# Tuning a minibinder against stringent starvation protein B

The target is stringent starvation protein B from Arcobacteraceae.

Target sequence: MTQNITENIEFQELIQNHCKEQIDFFISKGIDFSVIANISNITFNPDLPNDLKDNLSKFSLFTLAGYTFQSAHIKDESLYFEAGFGKDNFGSLVEIPFNSIFQIIKNDNIVFINISATLENSNKNPKNKSMNAFKNNPKNSKFN

Starting binder: GKKEARFMLKNLRPILAYNEKREKVQKKMKKEFDKEMKAGNRDKAPNYSAQMYKDVKLIVRVGKKQIADLEGLL

Structure prediction before any mutation:
Amino acid sequence: MTQNITENIEFQELIQNHCKEQIDFFISKGIDFSVIANISNITFNPDLPNDLKDNLSKFSLFTLAGYTFQSAHIKDESLYFEAGFGKDNFGSLVEIPFNSIFQIIKNDNIVFINISATLENSNKNPKNKSMNAFKNNPKNSKFN
Amino acid sequence: GKKEARFMLKNLRPILAYNEKREKVQKKMKKEFDKEMKAGNRDKAPNYSAQMYKDVKLIVRVGKKQIADLEGLL
Repeated sequence: MTQNITENIEFQELIQNHCKEQIDFFISKGIDFSVIANISNITFNPDLPNDLKDNLSKFSLFTLAGYTFQSAHIKDESLYFEAGFGKDNFGSLVEIPFNSIFQIIKNDNIVFINISATLENSNKNPKNKSMNAFKNNPKNSKFN
Repeated sequence: GKKEARFMLKNLRPILAYNEKREKVQKKMKKEFDKEMKAGNRDKAPNYSAQMYKDVKLIVRVGKKQIADLEGLL
């Protein structure tokens, strides 16, 4: 009997689907929320200027309120929204895969957590977490 | 139980430490941004916004509370 359920692929898919359902609930009910996500798999379109990229945390918080909330939608296995960044409010369409969402926050309370979204390590053993490491292995340079 | 709390803490403490470092970075950027804007030097000001600092403060505040609650279970 395994003690580390977070490595089980079926459990990971269950947690990913739970994340999707919670976000769909918030969007469909007009409820603002925040997410904390691992930026390794986040897509910005257009891509952010380098000085903004350098200022992003590896685990970044995105608040979906106001216009950003109005633009929010689910497509495939990702959350999409439009946000502005930096002193010039640089606009970008943000895509966050549900498996990159570490936490969902409402009113300073954590209402969802997926520890697997945070399990990247510089010295990770490939066999120990091969499916997660394969899916979450960053091919991009760090932005911070 | 206590084993679950220890597992969560092992994963959460490094993330809080990282974001505490990022909060310090944002605080320094705010100071430099305010200085350059007061001097009329928008182009020299860091690419910073109050929302970016607010965001990292929220991550740190939530993380500290979560860790304190988990430590109370030990």

Every structure and every effect on binding here is computed, not measured.

## The first helix, the loop and the second helix

Q: Binder Arg22, in the first helix, hydrogen-bonds to the backbone of target Asn55. Say we engineer in R22H. Gain, loss, or no real change?

A: A predicted gain, so this variant becomes the parent, the design that later mutations build on. His22 keeps the hydrogen bond and also rests against target Asn55, Leu56 and Ser57. A compact ring may fit this stretch better than a long, charged arginine.

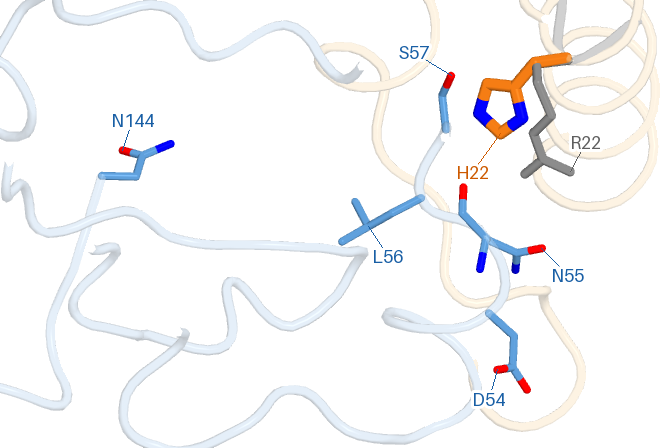
R22H near target Asn55, Leu56 and Ser57, with the old side chain gray, the new one orange and target residues blue. The close-ups each come from a single predicted structure, whose polar contacts are dashed; a bond that most other predictions lack is treated as absent in the text.

Q: The backbone of binder loop residue Ala45 hydrogen-bonds to target Lys87, while second-helix Arg61 forms a salt bridge with target Asp108. Do A45Y and R61K together strengthen binding?

A: No, predicted binding weakens sharply, and the complex cannot be modelled reliably. Tyrosine may crowd the loop, or lysine may pair less well, but this step cannot separate the two.

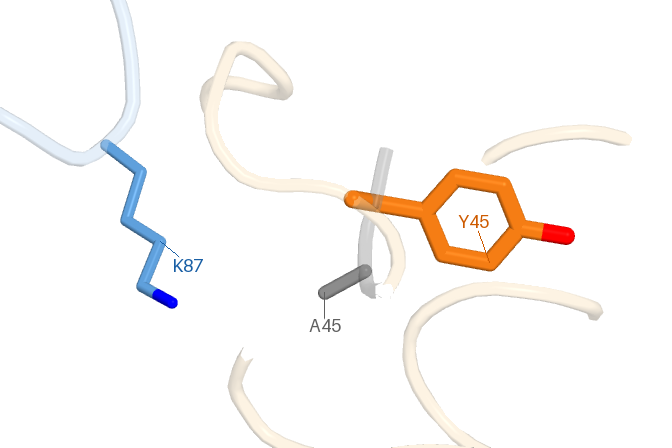
A45Y beside target Lys87.

Q: Binder Gln66, in the second helix, hydrogen-bonds to target Gln103 and touches target Ile110. How does the Q66I variant compare with the parent?

A: It is predicted to bind far more weakly, with no dependable placement on the target. Isoleucine's side chain cannot hydrogen-bond, so losing that polar link is a likely cause.

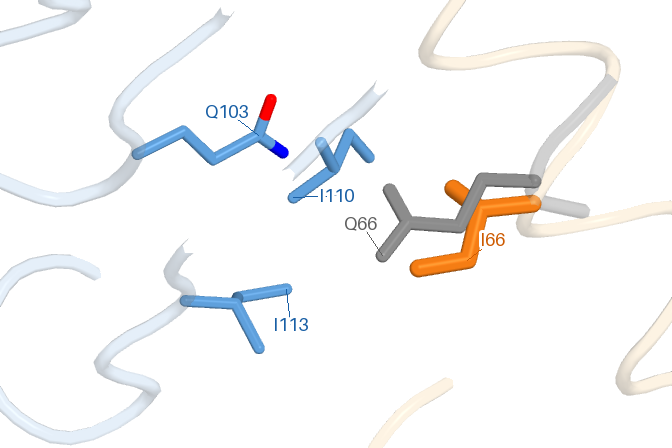
Q66I among target Gln103, Ile110 and Ile113.

Q: The binder's first-helix Met29 lies against target Asn55, and its loop residue Pro46 grazes target Lys87. Would M29N with P46W disrupt binding?

A: Yes, modelled binding is badly disrupted, leaving no clear bound arrangement. Lost methionine packing or a reshaped loop could be responsible.

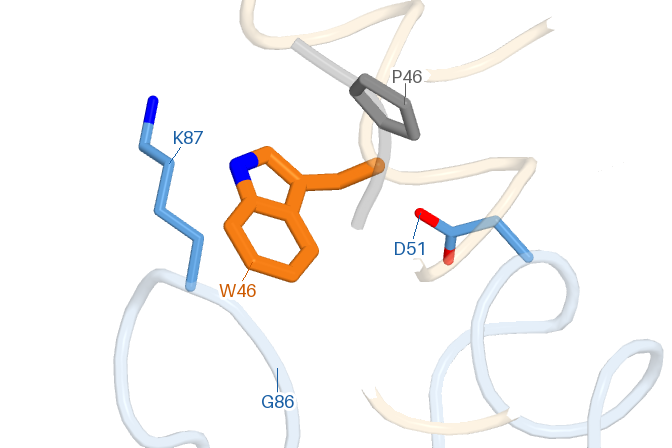
P46W near target Asp51, Gly86 and Lys87.

Q: Binder Ala45 holds target Lys87 through its backbone. Suppose A45Q alone were present. Would this be a poorer binder?

A: Yes, a much poorer one in the prediction, and its position on the target is uncertain. Glutamine has the same backbone atoms, so its larger side chain is the probable trouble, which also fits the tyrosine result.

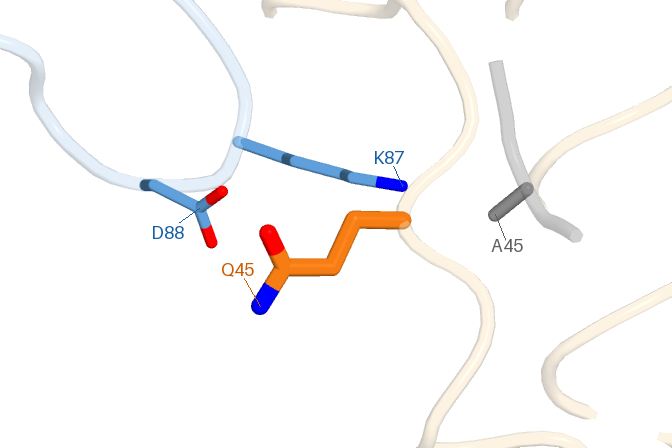
A45Q overlaid on the parent's pose, with target Lys87 and Asp88.

Q: Binder loop residue Ser49 sits against target Gly86, and second-helix Asp55 against target Leu61. Say we introduce S49Q and D55L. Gain, loss, or no real change?

A: A large predicted loss, without a trustworthy model of the complex. Glutamine may be too big for the close approach to glycine, or the aspartate's polarity may matter.

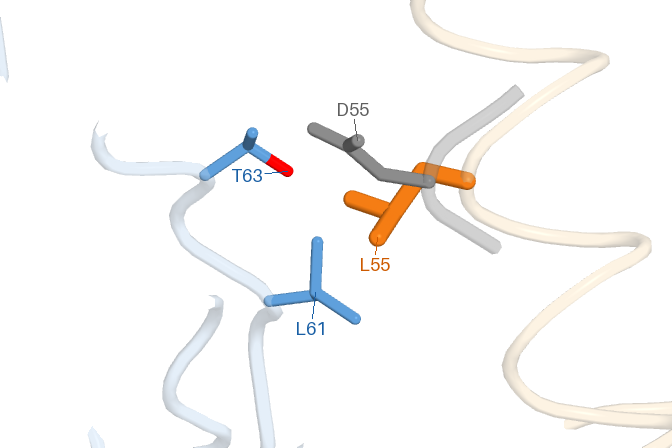
D55L overlaid on the parent's pose, with target Leu61 and Thr63.

## The loop beside target Lys87

Q: Binder Tyr48 shares a backbone-to-backbone hydrogen bond with target Lys87. Does Y48D bring stronger binding?

A: No, computed binding falls steeply. Asp48 touches target Leu52 and Gly86, but the backbone bond disappears, as does the packing of binder Ser49 against Gly86. A side chain can apparently determine whether its backbone is positioned to bond.

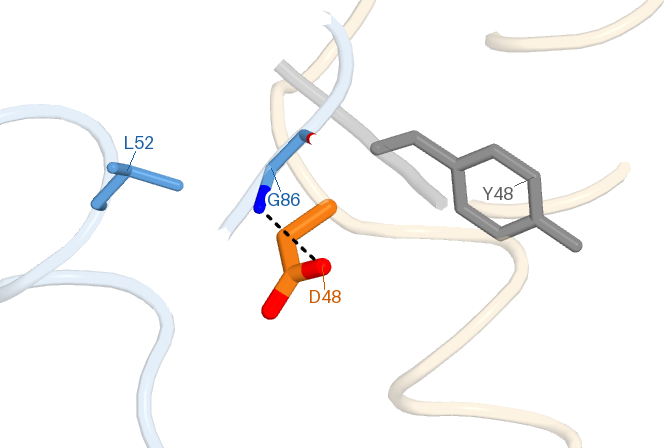
Y48D beside target Leu52 and Gly86.

Q: Binder Pro46 makes only glancing contact with target Lys87. How does the P46D variant bind compared with the parent?

A: Far more weakly, the prediction says, and no convincing complex emerges. So slight a contact does not explain this. Proline's rigidity may shape the loop, something neither aspartate nor tryptophan would reproduce.

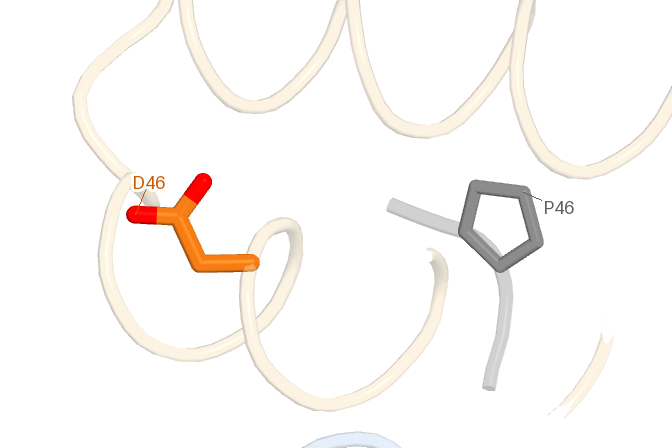
P46D overlaid on the parent's pose.

## The helices and loop around target Asn55 to Thr63

Q: Binder Tyr18, in the first helix, leans on target Lys58. Would Y18D disrupt binding?

A: No, it greatly enhances predicted binding and joins R22H in the parent. Asp18 hydrogen-bonds to the backbone of Lys58. Elsewhere, binder Asn11 gains a hydrogen bond to target Thr118, while binder His22 loses its bond to target Asn55. Placing a negative charge near the lysine plausibly helps.

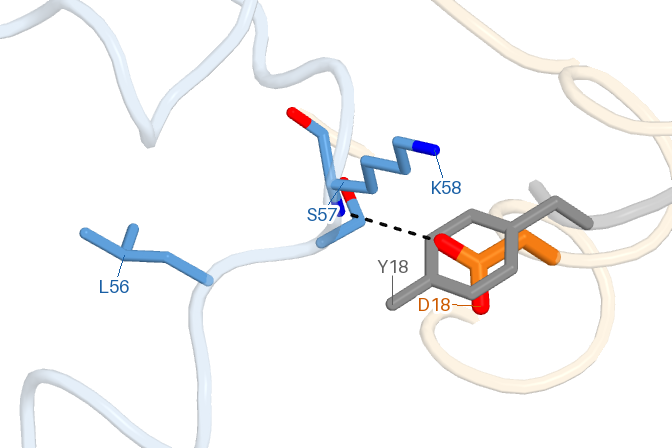
Y18D near target Leu56, Ser57 and Lys58.

Q: Binder loop residue Arg42 hydrogen-bonds with target Lys87 and forms a salt bridge with target Asp88. Binder Asp55 touches target Leu61 and now hydrogen-bonds to target Thr63. Suppose R42I and D55L were present. Would the binder be poorer?

A: Yes, it is expected to be far poorer, and it finds no reliable seat on the target. Both mutations replace charged, hydrogen-bonding side chains with hydrocarbon, so either could account for the drop.

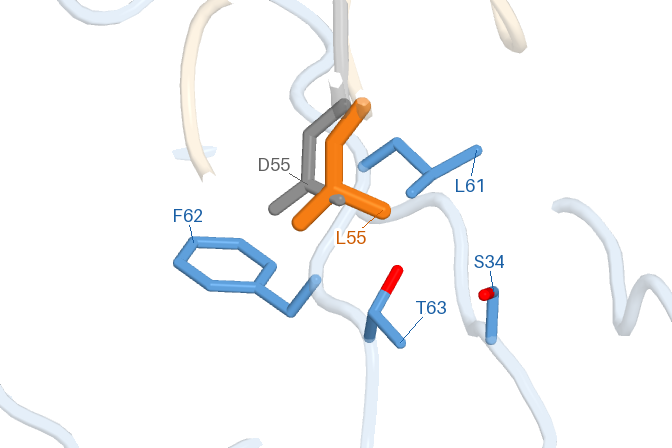
D55L overlaid on the parent's pose, with target Ser34, Leu61, Phe62 and Thr63.

Q: In the binder's second helix, Met52 contacts target Leu52, and Leu58 contacts target Leu61. Say we make M52F and L58I. Gain, loss, or no real change?

A: No real change is predicted, so the parent stays. Phe52 reaches target Leu52, Asn55, Leu56 and Phe85, while Ile58 still meets Leu61. Among other shifts, binder Ser49 trades packing against target Gly86 for a hydrogen bond to its backbone. Both mutations preserve hydrophobic character, which may explain the tolerance, but the added contacts bring no evident benefit.

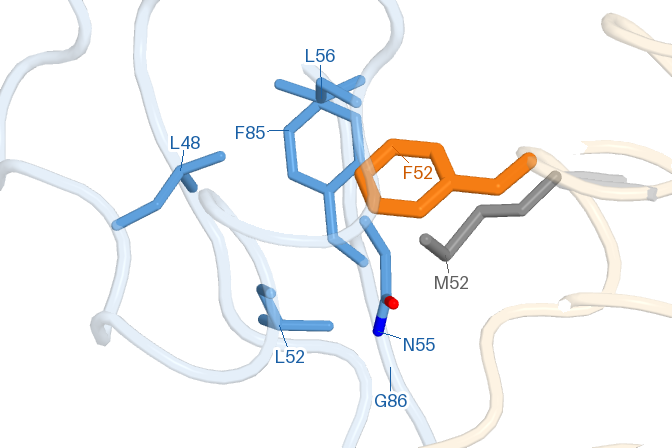
M52F among target Leu52, Asn55, Leu56 and Phe85.

Q: Binder Phe7, early in the first helix, rests on target Ile115. Does F7M strengthen binding?

A: No, modelled binding roughly matches the parent's, and the mutation is not kept. Met7 has no consistent target contact, and binder Asn11 loses its bond to target Thr118. These contacts seem to contribute little.

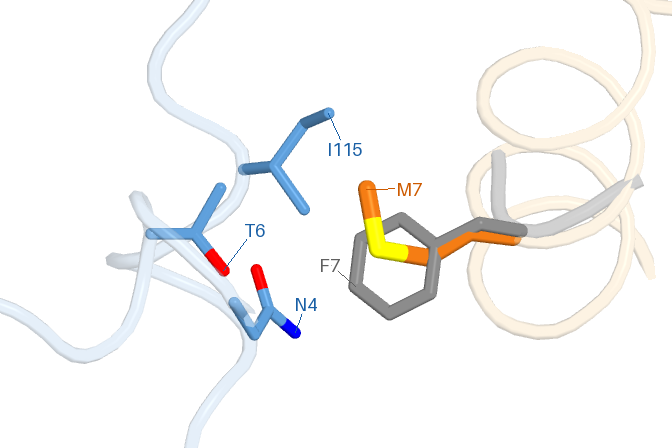
F7M near target Asn4, Thr6 and Ile115.

Q: In the binder's first helix, Asp18 bonds to the backbone of target Lys58, and Phe33 lies against target Lys87. How does a variant with D18S and F33W compare with the parent?

A: It is predicted to bind more weakly. Ser18 loses the bond and only brushes target Ser57. Trp33 stays against Lys87, which binder Arg42 now also presses on. Losing the aspartate is a plausible cause, though the larger ring could contribute.

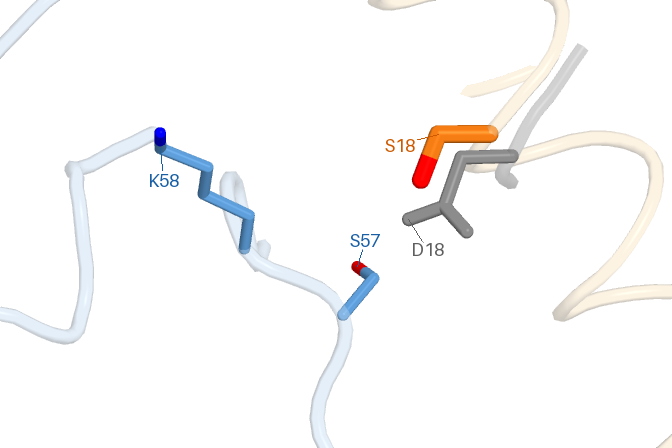
D18S beside target Ser57 and Lys58.

Q: Binder Asn11 touches target Ile115 and hydrogen-bonds to target Thr118. Farther along the first helix, His22 rests on target Ser57. Would N11I with H22Q disrupt binding?

A: No, the pair improves predicted binding, and both mutations enter the parent. Ile11 sits against Thr118, while Gln22 contacts target Asn55 and restores the hydrogen bond to its backbone. Binder Met52 shifts from target Leu52 to Asn55 and Leu56, and binder Met29 leaves Asn55. The gain could come from hydrophobic packing, the restored bond, or both.

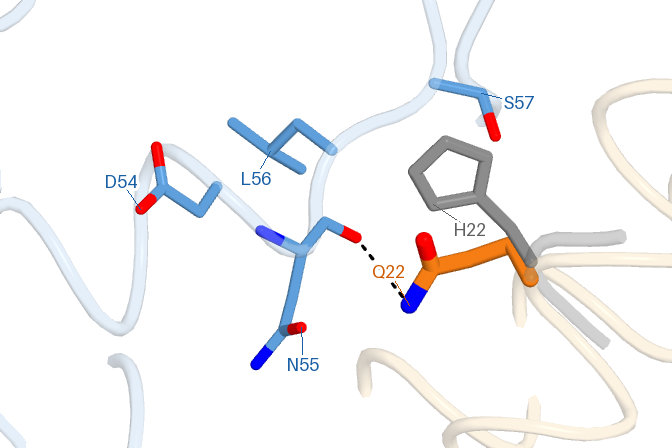
H22Q near target Asp54, Asn55, Leu56 and Ser57.

## The second helix on the target's strands

Q: Binder Gln51 skims target Thr63. Binder Asp55 hydrogen-bonds to that threonine's side chain and backbone, and touches target Leu61. Suppose Q51F and D55I were present. Would the binder be poorer?

A: Yes, much poorer by prediction. Phe51 still only skims Thr63, and Ile55 keeps the Leu61 contact but loses the hydrogen bonds. Binder Ser49 also loses its bond to target Gly86, and binder Met29 and Met52 return to their previous partners. Every variant with a hydrophobic residue at binder position 55 fares badly, suggesting that polarity matters there, although each carries a second mutation.

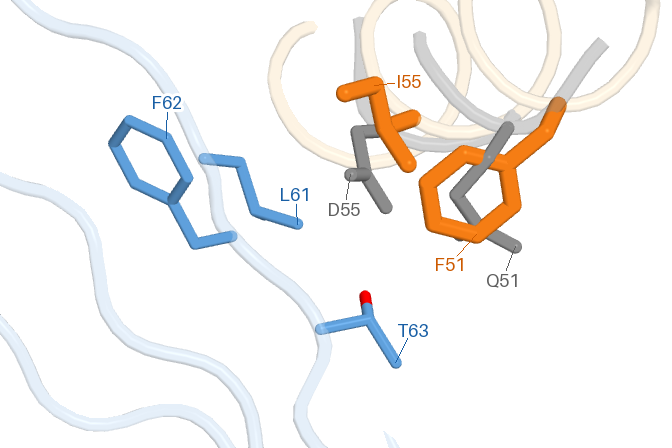
D55I and Q51F beside target Leu61, Phe62 and Thr63.

Q: Binder Ile59 nestles against target Ile36 and Leu61. Say we engineer in I59Y. Gain, loss, or no real change?

A: No real change in computed binding, so the parent keeps isoleucine. Tyr59 meets the same residues, suggesting that this patch accommodates a ring without rewarding it.

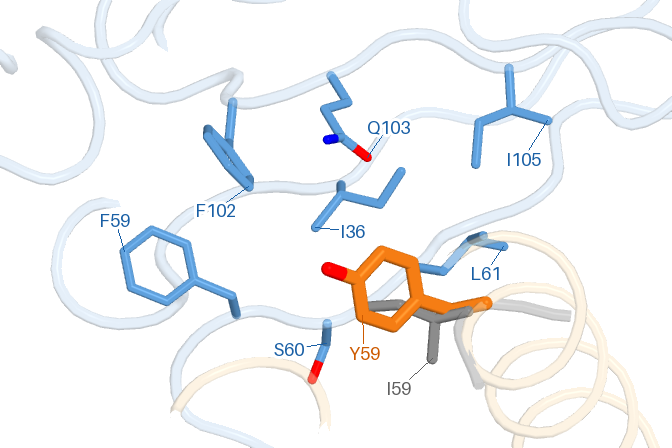
I59Y among target Ile36, Phe59, Leu61 and Phe102.

## What this target wants

The best design carries N11I, Y18D and R22Q relative to the start, and is predicted to bind far better.

Final binder: GKKEARFMLKILRPILADNEKQEKVQKKMKKEFDKEMKAGNRDKAPNYSAQMYKDVKLIVRVGKKQIADLEGLL

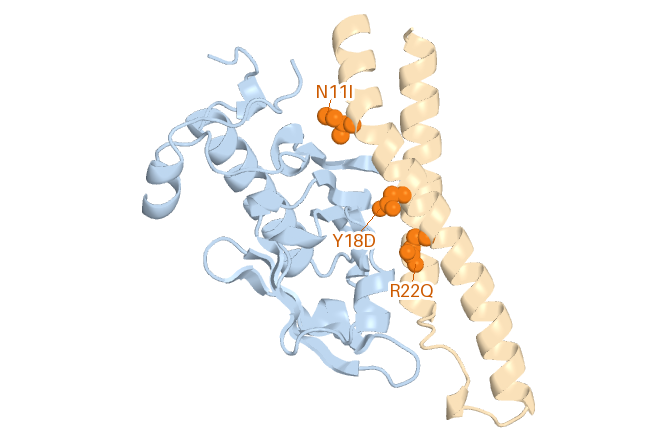
The final complex, with the target pale blue, the binder pale orange and side chains that differ from the start as orange spheres.

On the binder's first helix, the predictions favor aspartate at position 18, beside target Lys58, and a side chain at 22 that is shorter than arginine but can still hydrogen-bond. Gln22 does best, though only assessed together with Ile11. Binder Leu12 and Ile15 cover target Phe102 in the model but are never varied.

In the loop, the predictions favor keeping small Ala45, rigid Pro46 and aromatic Tyr48 around target Lys87, since a single mutation at each is very costly. Binder Arg42, paired with target Asp88, is probably worth keeping too.

On the second helix, they favor hydrophobic or aromatic side chains at 52, 58 and 59, with some freedom of shape. These are flanked by polar links: binder Gln66 to target Gln103 and, less firmly established, binder Asp55 to target Thr63 and binder Arg61 to target Asp108. The changes to avoid, by these predictions, are adding bulk or negative charge at the tested loop positions and making Asp55 or Gln66 hydrophobic.